The target was a transcriptional repressor from Bradymonadales, or possibly one domain of it. Its binding site combined a helical surface, bearing aromatic and charged side chains, with an adjoining loop.

The target sequence: MAVSANPNEEQVADAMSSFHERLQEAGLKSTKQRDIIVETFFRLDKHISAEELLDEVRQEQPKIGYATVYRTLKLLVEQNFALPKNFGDGQTRYDPIHDQDPNHDHLICVDCRRIIEFNDEILAARMTEVAQDLGFSLRRKKIELYAECTKKVCEFRQ

The starting design, a minibinder of 73 residues: PRVMNEAEQEKLIDIFQDFFEDDDPEVSDEQTIIDALEMLAYYAEQYIIPASVIRELIRRLIDFIRRQLRARQ

The two are predicted to dock like this:
């Protein structure tokens, strides 16, 4: 079966574009090493620790160190491209958030850890109104819903 | 938490040291120390770290601080 490079590569390319746009808005610059780490993170698209990501990146860039990966993951979390999760007794793992359209919000299933994007026009309009009522013009929002799957069998856990 | 085995001990020392070998000009010495210590705190939640490893980590931190103080002259 031919691997369709377009779906995964388009998703990664879109995520990289969103990441660079967000950095520009924050007055931050990216480096070649940071871009390689971020691209690998989005391409893997799975629950991954800093140590696991380092191992993957080193397959092509053996000189990249842990500190660079660690700082890159912190930046991804700060800029809303990664969701850190701790399971009480353990490792922090990071889930990629691929699409950072300002109008997209995220629902995170606490059971299967799937991230589902949504864009609700009524909610968005209401958030804009809240900012306006307080005397501000809304520039950006971050809404994350943490929820349980209501179906008897969660299709993403299978 | 469980006791850290020898391979994990060596890896922890290496990744801790890597913070002090990173030469990113946008990262201050102070932030480097904070980042390394935050990572160490993360490992301390998951493992029982032997005292000999802790002493080695402290030695490496002190070496970094001394090196950076000399470089400011």
């Amino acid at each position: 079966m031919a691997v369709s490079a377009n779906p995964n590569e388009e998703q990664v390319a879109d995520a990289m574009s969103s990441f660079h746009e967000r950095l520009q808005e924050a007055g931050l610059k990216s480096t070649k090493q940071r871009d390689i780490i971020v691209e690998t993170f989005f391409r893997l698209d799975k629950h991954i620790s800093a140590e696991e990501l380092l191992d993957e990146v080193r397959q092509e860039q053996p000189k990249i160190g842990y500190a660079t990966v660690y700082r890159t993951l912190k930046l991804l979390v700060e800029q809303n491209f990664a969701l850190p999760k701790n399971f009480g007794d353990g490792q922090t793992r990071y889930d990629p958030i691929h699409d950072q359209d300002p109008n997209h919000d995220h629902l995170i299933c606490v059971d299967c850890r799937r991230i589902i994007e949504f864009n609700d026009e009524i909610l968005a309009a209401r958030m804009t109104e809240v900012a306006q009522d307080l005397g501000f013009s809304l520039r950006r929002k971050k809404i994350e819903l943490y929820a349980e799957c209501t179906k008897k069998v969660c299709e993403f856990r299978q | 938490p469980r006791v850290m085995n020898e391979a994990e001990q060596e890896k922890l020392i290496d990744i801790f040291q890597d913070f002090f070998e990173d030469d990113d000009p946008e990262v201050s010495d102070e932030q480097t120390i904070i980042d390394a210590l935050e990572m160490l705190a993360y490992y301390a939640e998951q493992y029982i770290i032997p005292a000999s490893v802790i002493r080695e980590l402290i030695r490496r931190l002190i070496d970094f601080i001394r090196r950076q103080l000399r470089a400011r002259q």

On the target, G65 led into a helix presenting Y66, A67, T68, Y70, R71 and K74. E51 lay on another helix, and the loop ran through N86 to T92, just ahead of a strand carrying Y94. The binder met this site mainly with its first two helices and the loop between them. All structures and effects described here were computed, with each outcome resting on the assessment of a predicted interface and none on measurement. Each round tested a mutation on the template, meaning the best design up to that point.

The first round changed Y to R at position 43, in the binder's second helix, and was favored by the calculation. The tyrosine had formed a hydrogen bond with the target's E51. Arginine made a salt bridge to the same carboxylate and added a hydrogen bond to the target's Y66, so the benefit probably came from pairing opposite charges while retaining a hydrogen bond donor. The R43 variant became the template.

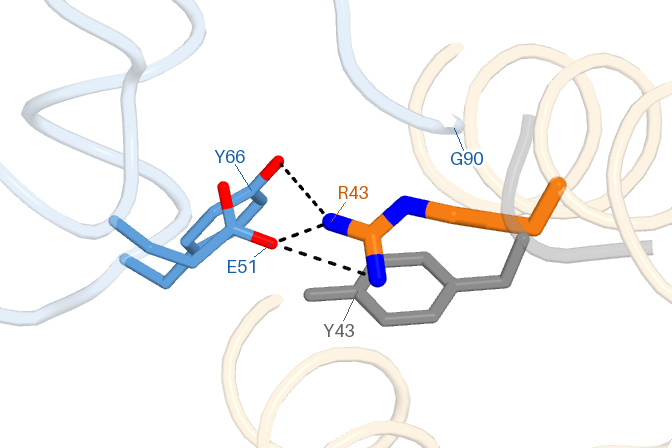
Y to R at position 43, with the old side chain in gray, the new one in orange and target residues E51, Y66 and G90 in blue. Dashes in these pictures mark polar contacts in a single prediction; the text follows the consensus of the predictions, so the two can differ.

Changing Y to N at position 47, in the loop after the second helix, was predicted to make little difference. The tyrosine had only grazed the target's G90, and asparagine found no lasting partner. With so little interaction at stake, the two designs ranked alike, and the template kept Y47.

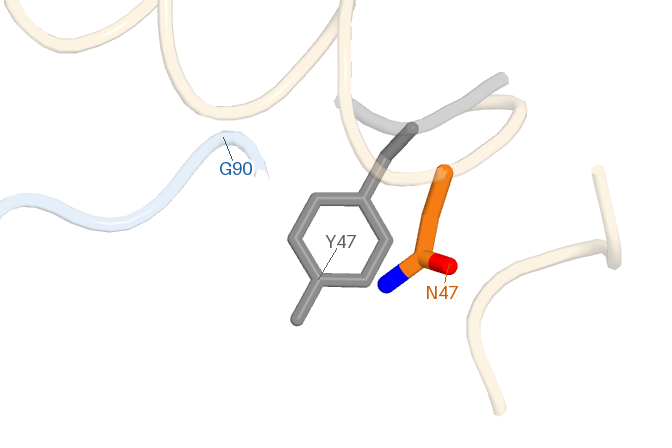
Y to N at position 47, shown with the target's G90.

In the third round, E to W at position 26 was predicted to be harmful. The glutamate, in the loop between the first two helices, had been in marginal contact with the target's K29 and R34. Tryptophan rested against K29, but that contact may not have repaid the loss of a negative charge near these basic residues. The mutation was dropped.

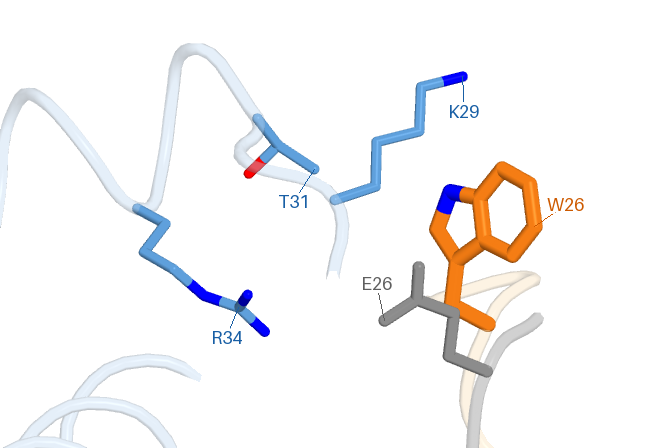
E to W at position 26, with target residues K29, T31 and R34.

The calculation also disfavored E to H at position 26. Histidine held no consistent contact with the target. Elsewhere, the binder's E38 gained a hydrogen bond to the target's Y70, while its R43 lost the one to the target's Y66. The decline with both tryptophan and histidine suggested that E26 supplied a useful attraction at a distance, and it was retained.

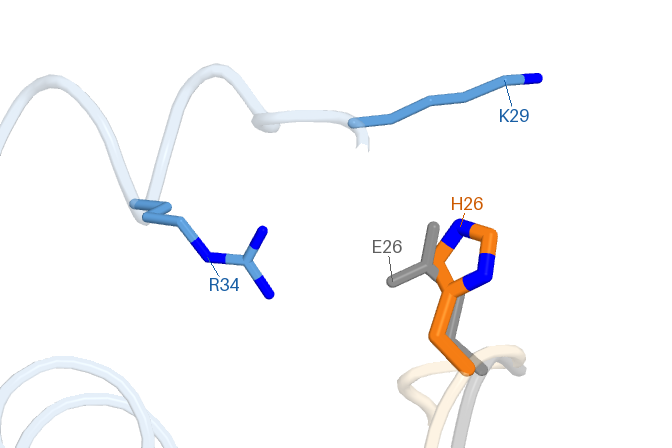
E to H at position 26, with the target's K29 and R34.

E to Y at position 38, in the second helix, was disfavored in the fifth round. The glutamate had formed a salt bridge with the target's K74, whereas tyrosine merely brushed the target's Y70. An ion pair had apparently been traded for an aromatic contact too slight to replace it, and E38 stayed.

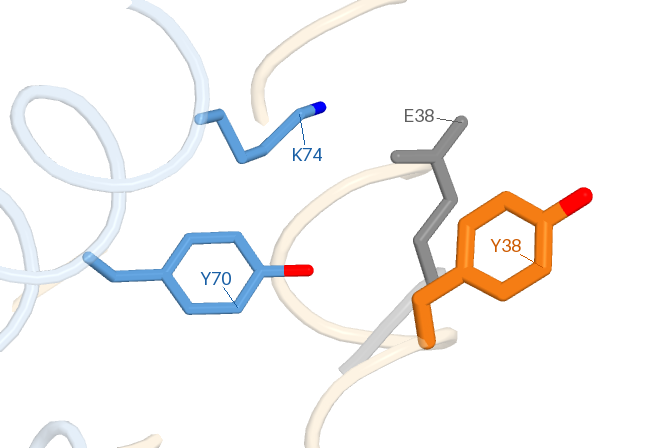
E to Y at position 38, with target residues Y70 and K74.

The sixth round, D to I at position 35, was predicted to be very harmful. From the second helix, the aspartate had formed salt bridges with the target's R71 and K74. With isoleucine, the binder could not be placed reliably, so no new contacts could be interpreted. Loss of the charge was a plausible cause, perhaps aggravated by branching close to the backbone. The template was unchanged.

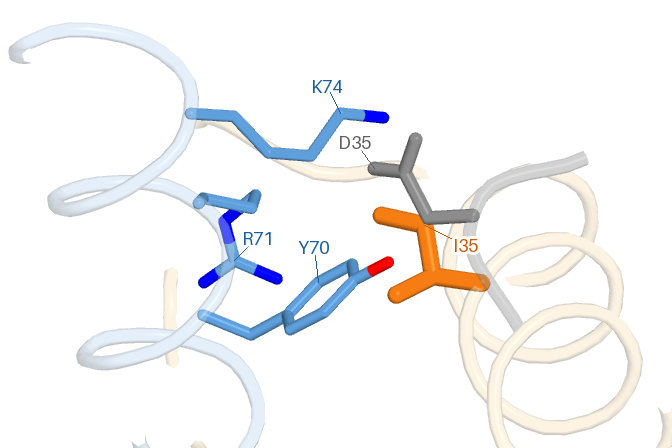
D to I at position 35, with the target's Y70, R71 and K74.

Y to H at position 42, also in the second helix, was predicted to be harmless but brought no gain. In the template, the tyrosine formed a hydrogen bond with the target's N86. Histidine gave this up and only skimmed the target's Y70, while the binder's Y47 acquired a hydrogen bond to the target backbone at D89. These changes may have offset each other, and the mutation was not kept.

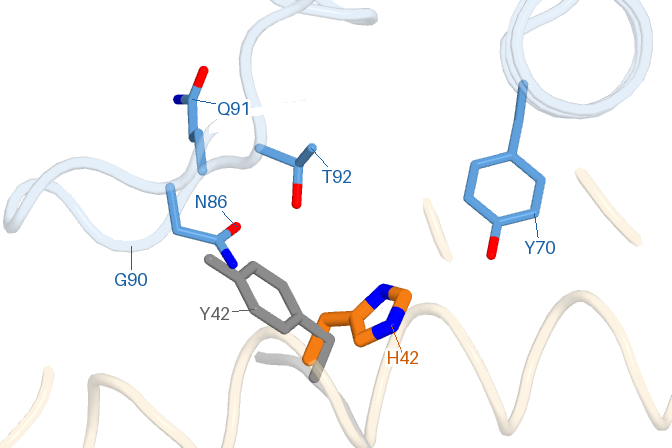
Y to H at position 42, with target residues Y70, N86, G90, Q91 and T92.

The calculation strongly disfavored F to V at position 19, in the first helix. The phenylalanine ring had nestled against the target's Y66, A67 and Y70, and the valine variant yielded no trustworthy binding arrangement. Valine is hydrophobic too, but was probably too short to cover this surface. F19 remained.

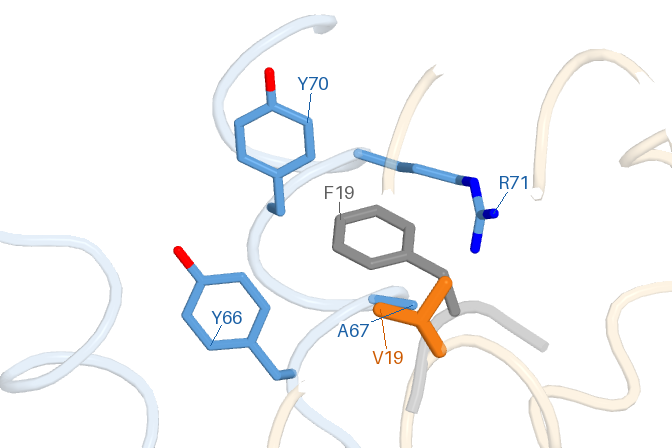
F to V at position 19, with the target's Y66, A67, Y70 and R71.

In the ninth round, F to D at position 19 was likewise predicted to be very harmful, and it was discarded. The placement of the binder was again uncertain. Besides removing the ring from the target's Y66, A67 and Y70, the mutation presumably brought a carboxylate to a largely nonpolar patch, where shedding its water would be costly.

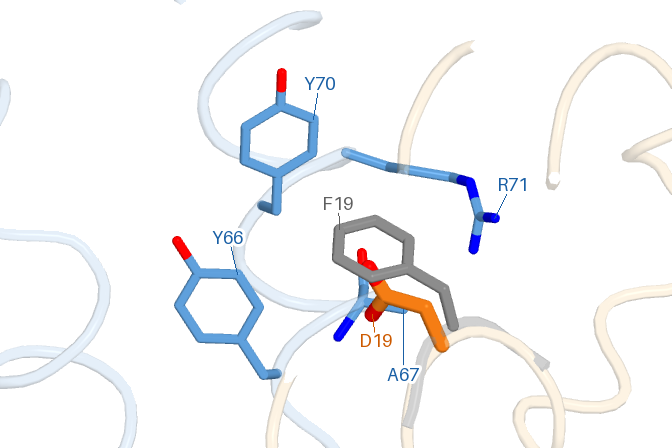
F to D at position 19, with the variant laid onto the earlier design's pose and target residues Y66, A67, Y70 and R71 drawn.

D to L at position 35 was disfavored, though less severely than isoleucine had been. Leucine lay against the target's R71 and K74 in place of the aspartate's salt bridges. The binder's D24 took up an ion pair with R71, and its R43 lost the hydrogen bond to the target's Y66. Nonpolar contact with the long basic side chains seemed only a partial substitute for charge in this template, which kept D35.

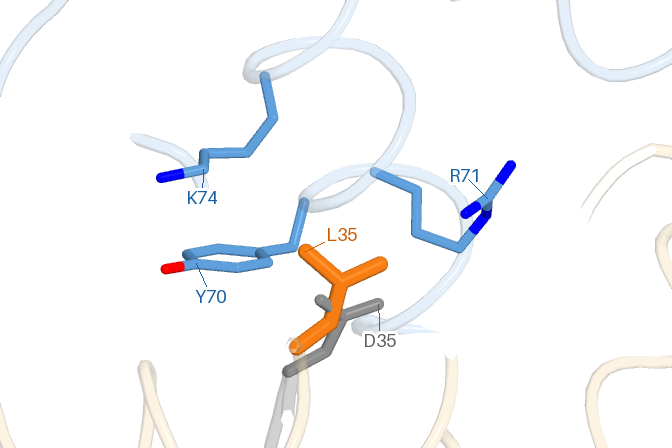
D to L at position 35, with target residues Y70, R71 and K74.

The eleventh round, Y to E at position 42, was predicted to be helpful. In place of the tyrosine's hydrogen bond to the target's N86, glutamate leaned on the target's Y70, formed a hydrogen bond with it and made a salt bridge to nearby K74. The binder's D35 lost its own bridge to K74 and settled against the target's R71. New hydrogen bonds also joined the backbone of the binder's M39 to Y70, and the binder's Q46 to the target backbone at Q91. A carboxylate seemed well suited to a spot offering both a hydroxyl and an ammonium group, although the surrounding adjustments may have contributed. E42 joined R43 in the template.

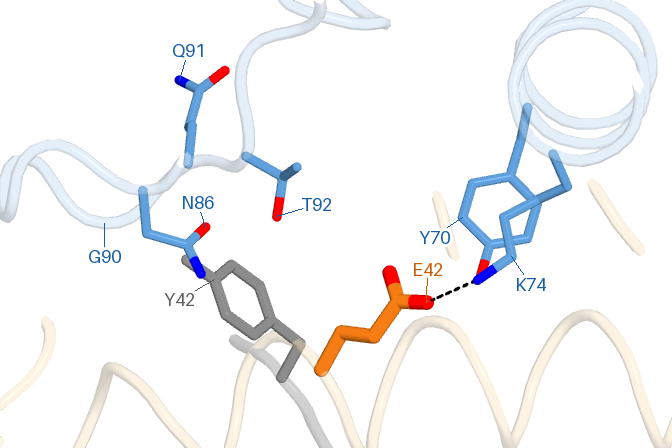
Y to E at position 42, with the target's Y70, K74, N86, G90, Q91 and T92.

E to D at position 38 was neutral in the calculation. In the new template the glutamate made only glancing contact with the target's Y70, and the shorter acid did the same. The binder's Q46 moved its hydrogen bond along the target backbone from Q91 to G88, and its D35 eased away from the target's R71. Preserving the charge may explain why aspartate was tolerated where tyrosine had not been, though the templates differed. E38 was kept.

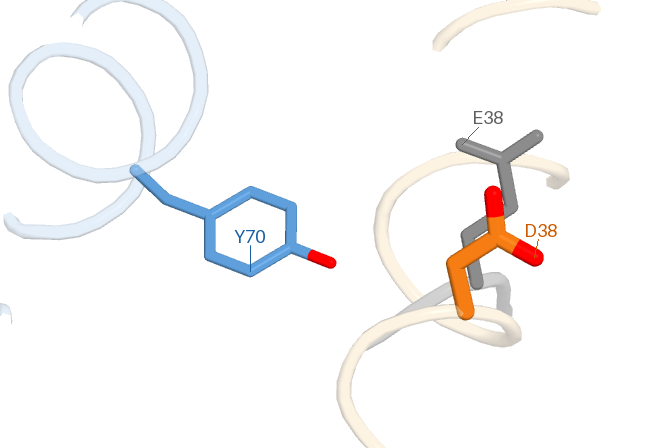
E to D at position 38, shown with the target's Y70.

In the thirteenth round, D to S at position 22 was predicted to be harmless. From the loop after the first helix, the aspartate had touched the target's A67, with a hydrogen bond to its T68 and a salt bridge to its R71. Serine scarcely reached any of them, so the contacts did not explain the unchanged ranking. The template retained D22.

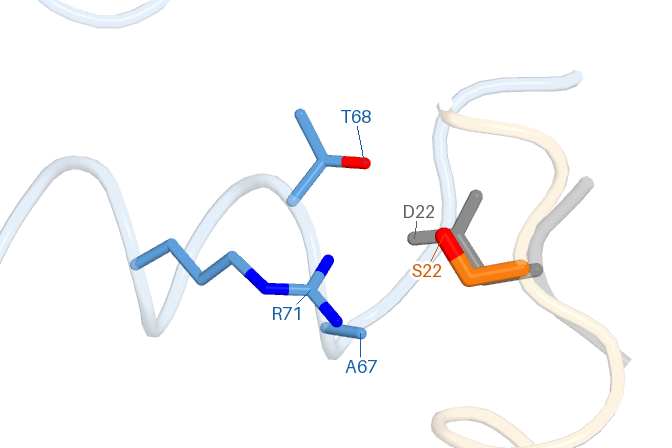
D to S at position 22, with target residues A67, T68 and R71.

F to V at position 19, repeated on the template containing E42, was again strongly disfavored. This time the complex could be interpreted: valine reached the target's A67 but neither Y66 nor Y70. The binder also lost the M39 backbone hydrogen bond and the E42 packing at the target's Y70, along with the R43 hydrogen bond to Y66. A restored salt bridge from its D35 to the target's K74 did not compensate. The ring, which stayed, appeared to support neighboring interactions as well as its own.

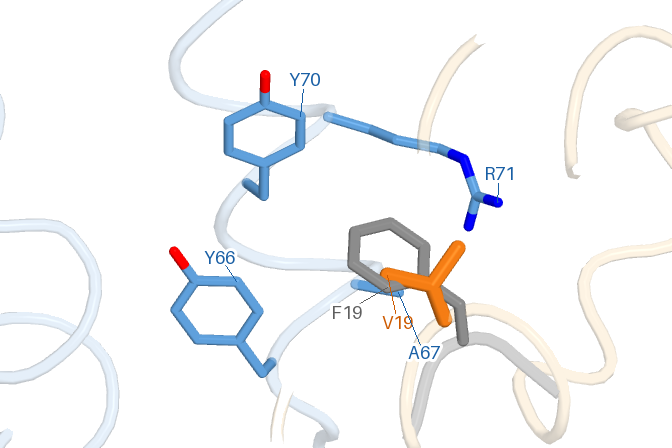
F to V at position 19 in round fourteen, with the target's Y66, A67, Y70 and R71.

F to Y at position 19 was predicted to be very harmful as well. Although it added only a hydroxyl, tyrosine lost the target's Y66 and Y70 and kept just A67. The binder's M39 and E42 loosened their hold on Y70, and its Q46 lost the hydrogen bond to the target backbone at Q91. The site probably lacked room or a polar partner for the hydroxyl, and phenylalanine was retained.

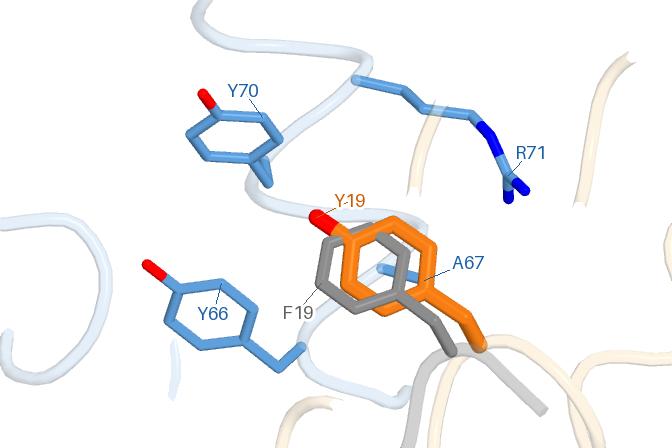
F to Y at position 19, with target residues Y66, A67, Y70 and R71.

The sixteenth round returned to Y to N at position 47, and now the calculation favored it. The tyrosine had been resting on the target's G90, and asparagine preserved that contact while adding a hydrogen bond to the glycine backbone. The binder's R2 and R43 also came against the target's D89 and Q91, respectively. Since this template differed from that of the second round only at position 42, E42 may have seated the binder so that the short amide could reach the target loop. N47 was carried forward.

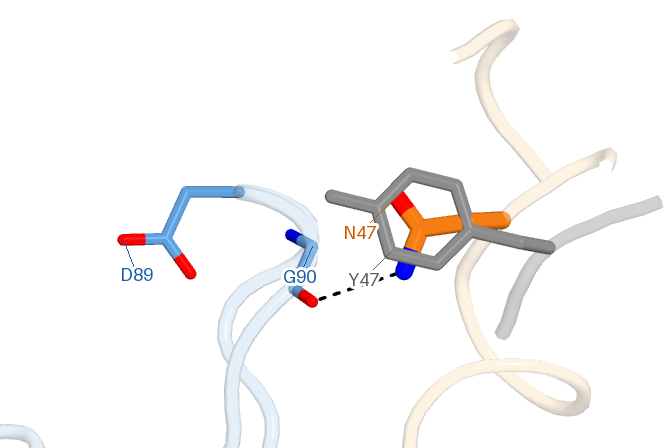
Y to N at position 47, with the target's D89 and G90.

D to W at position 35 left the prediction essentially unchanged. The aspartate's salt bridge to the target's R71 gave way to an indole spread across the target's Y70, R71 and K74, while the binder's D24 paired with R71. Tryptophan may have fared better than isoleucine or leucine because of its broad ring, or because D35 no longer bridged to K74 and so had less to lose. It was not adopted.

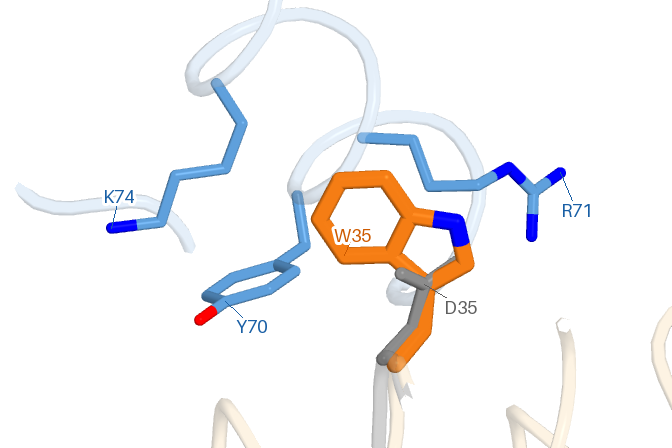
D to W at position 35, with target residues Y70, R71 and K74.

T to E at position 32, in the second helix, was predicted to be neither helpful nor harmful. Threonine had sat at the fringe of the target's R71, and glutamate formed a salt bridge with it. That arginine already had the binder's D22 and D35 as partners, so a further acid perhaps added little. T32 stayed.

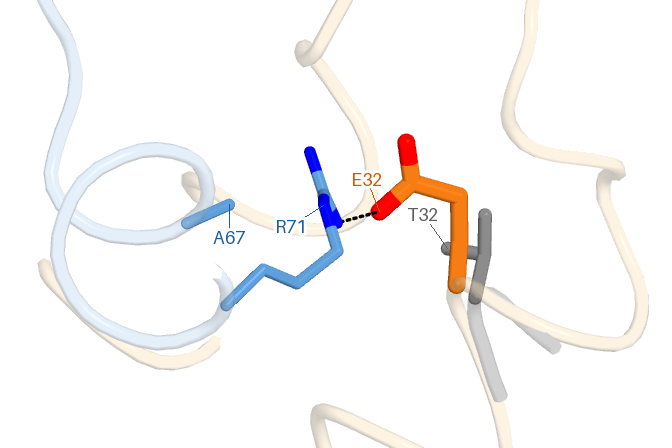
T to E at position 32, with the target's A67 and R71.

The calculation was similarly indifferent to T to Q at position 32. Glutamine turned the threonine's faint contact with the target's R71 into a hydrogen bond. A neutral partner for this arginine seemed no more useful than a charged one, and the template stood.

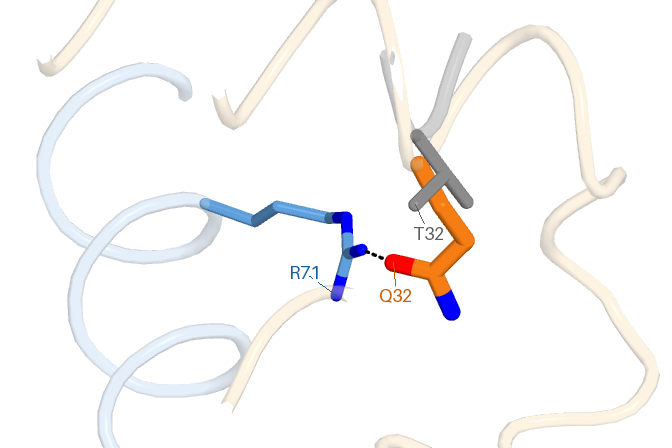
T to Q at position 32, shown with the target's R71.

The best design overall was that of the sixteenth round, combining E42, R43 and N47. It ranked far above the starting design, and its interface was predicted with confidence.

Its sequence: PRVMNEAEQEKLIDIFQDFFEDDDPEVSDEQTIIDALEMLAERAEQNIIPASVIRELIRRLIDFIRRQLRARQ

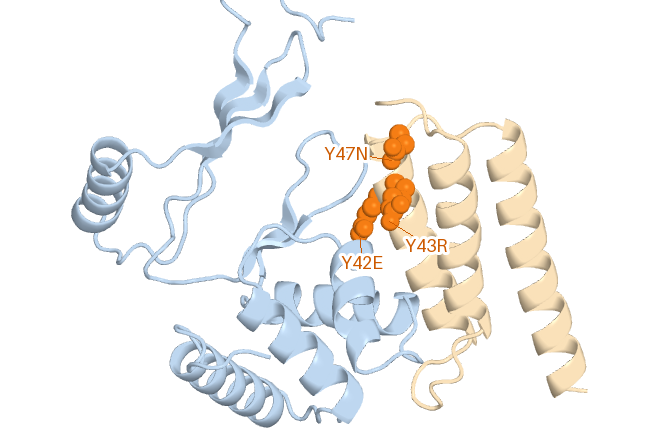
The whole final complex, with the target in pale blue, the binder in pale orange and the side chains that differ from the start as orange spheres.

Taken together, the predictions favored a binder with phenylalanine at position 19, fitted against the target's Y66, A67 and Y70. The binder's I15 and M39 added nonpolar contact there, and its D18 formed hydrogen bonds to the target backbone, although these positions were never varied. Around this center, the preferred side chains complemented the target's polar groups: arginine at position 43 for E51 and Y66, glutamate at position 42 for Y70 near K74 and, once that glutamate was present, asparagine at position 47 for the backbone of G90.

The predictions also favored keeping acids at binder positions 26, 35 and 38, facing the target's basic residues, although tryptophan was tolerated at position 35 in a later template. Positions 22 and 32 accepted the polar replacements tried, and an extra partner for the target's R71 brought no computed gain. The changes to avoid were a smaller, charged or hydroxylated side chain at position 19, a branched aliphatic one at position 35, and an aromatic ring in place of the acid at position 26 or 38.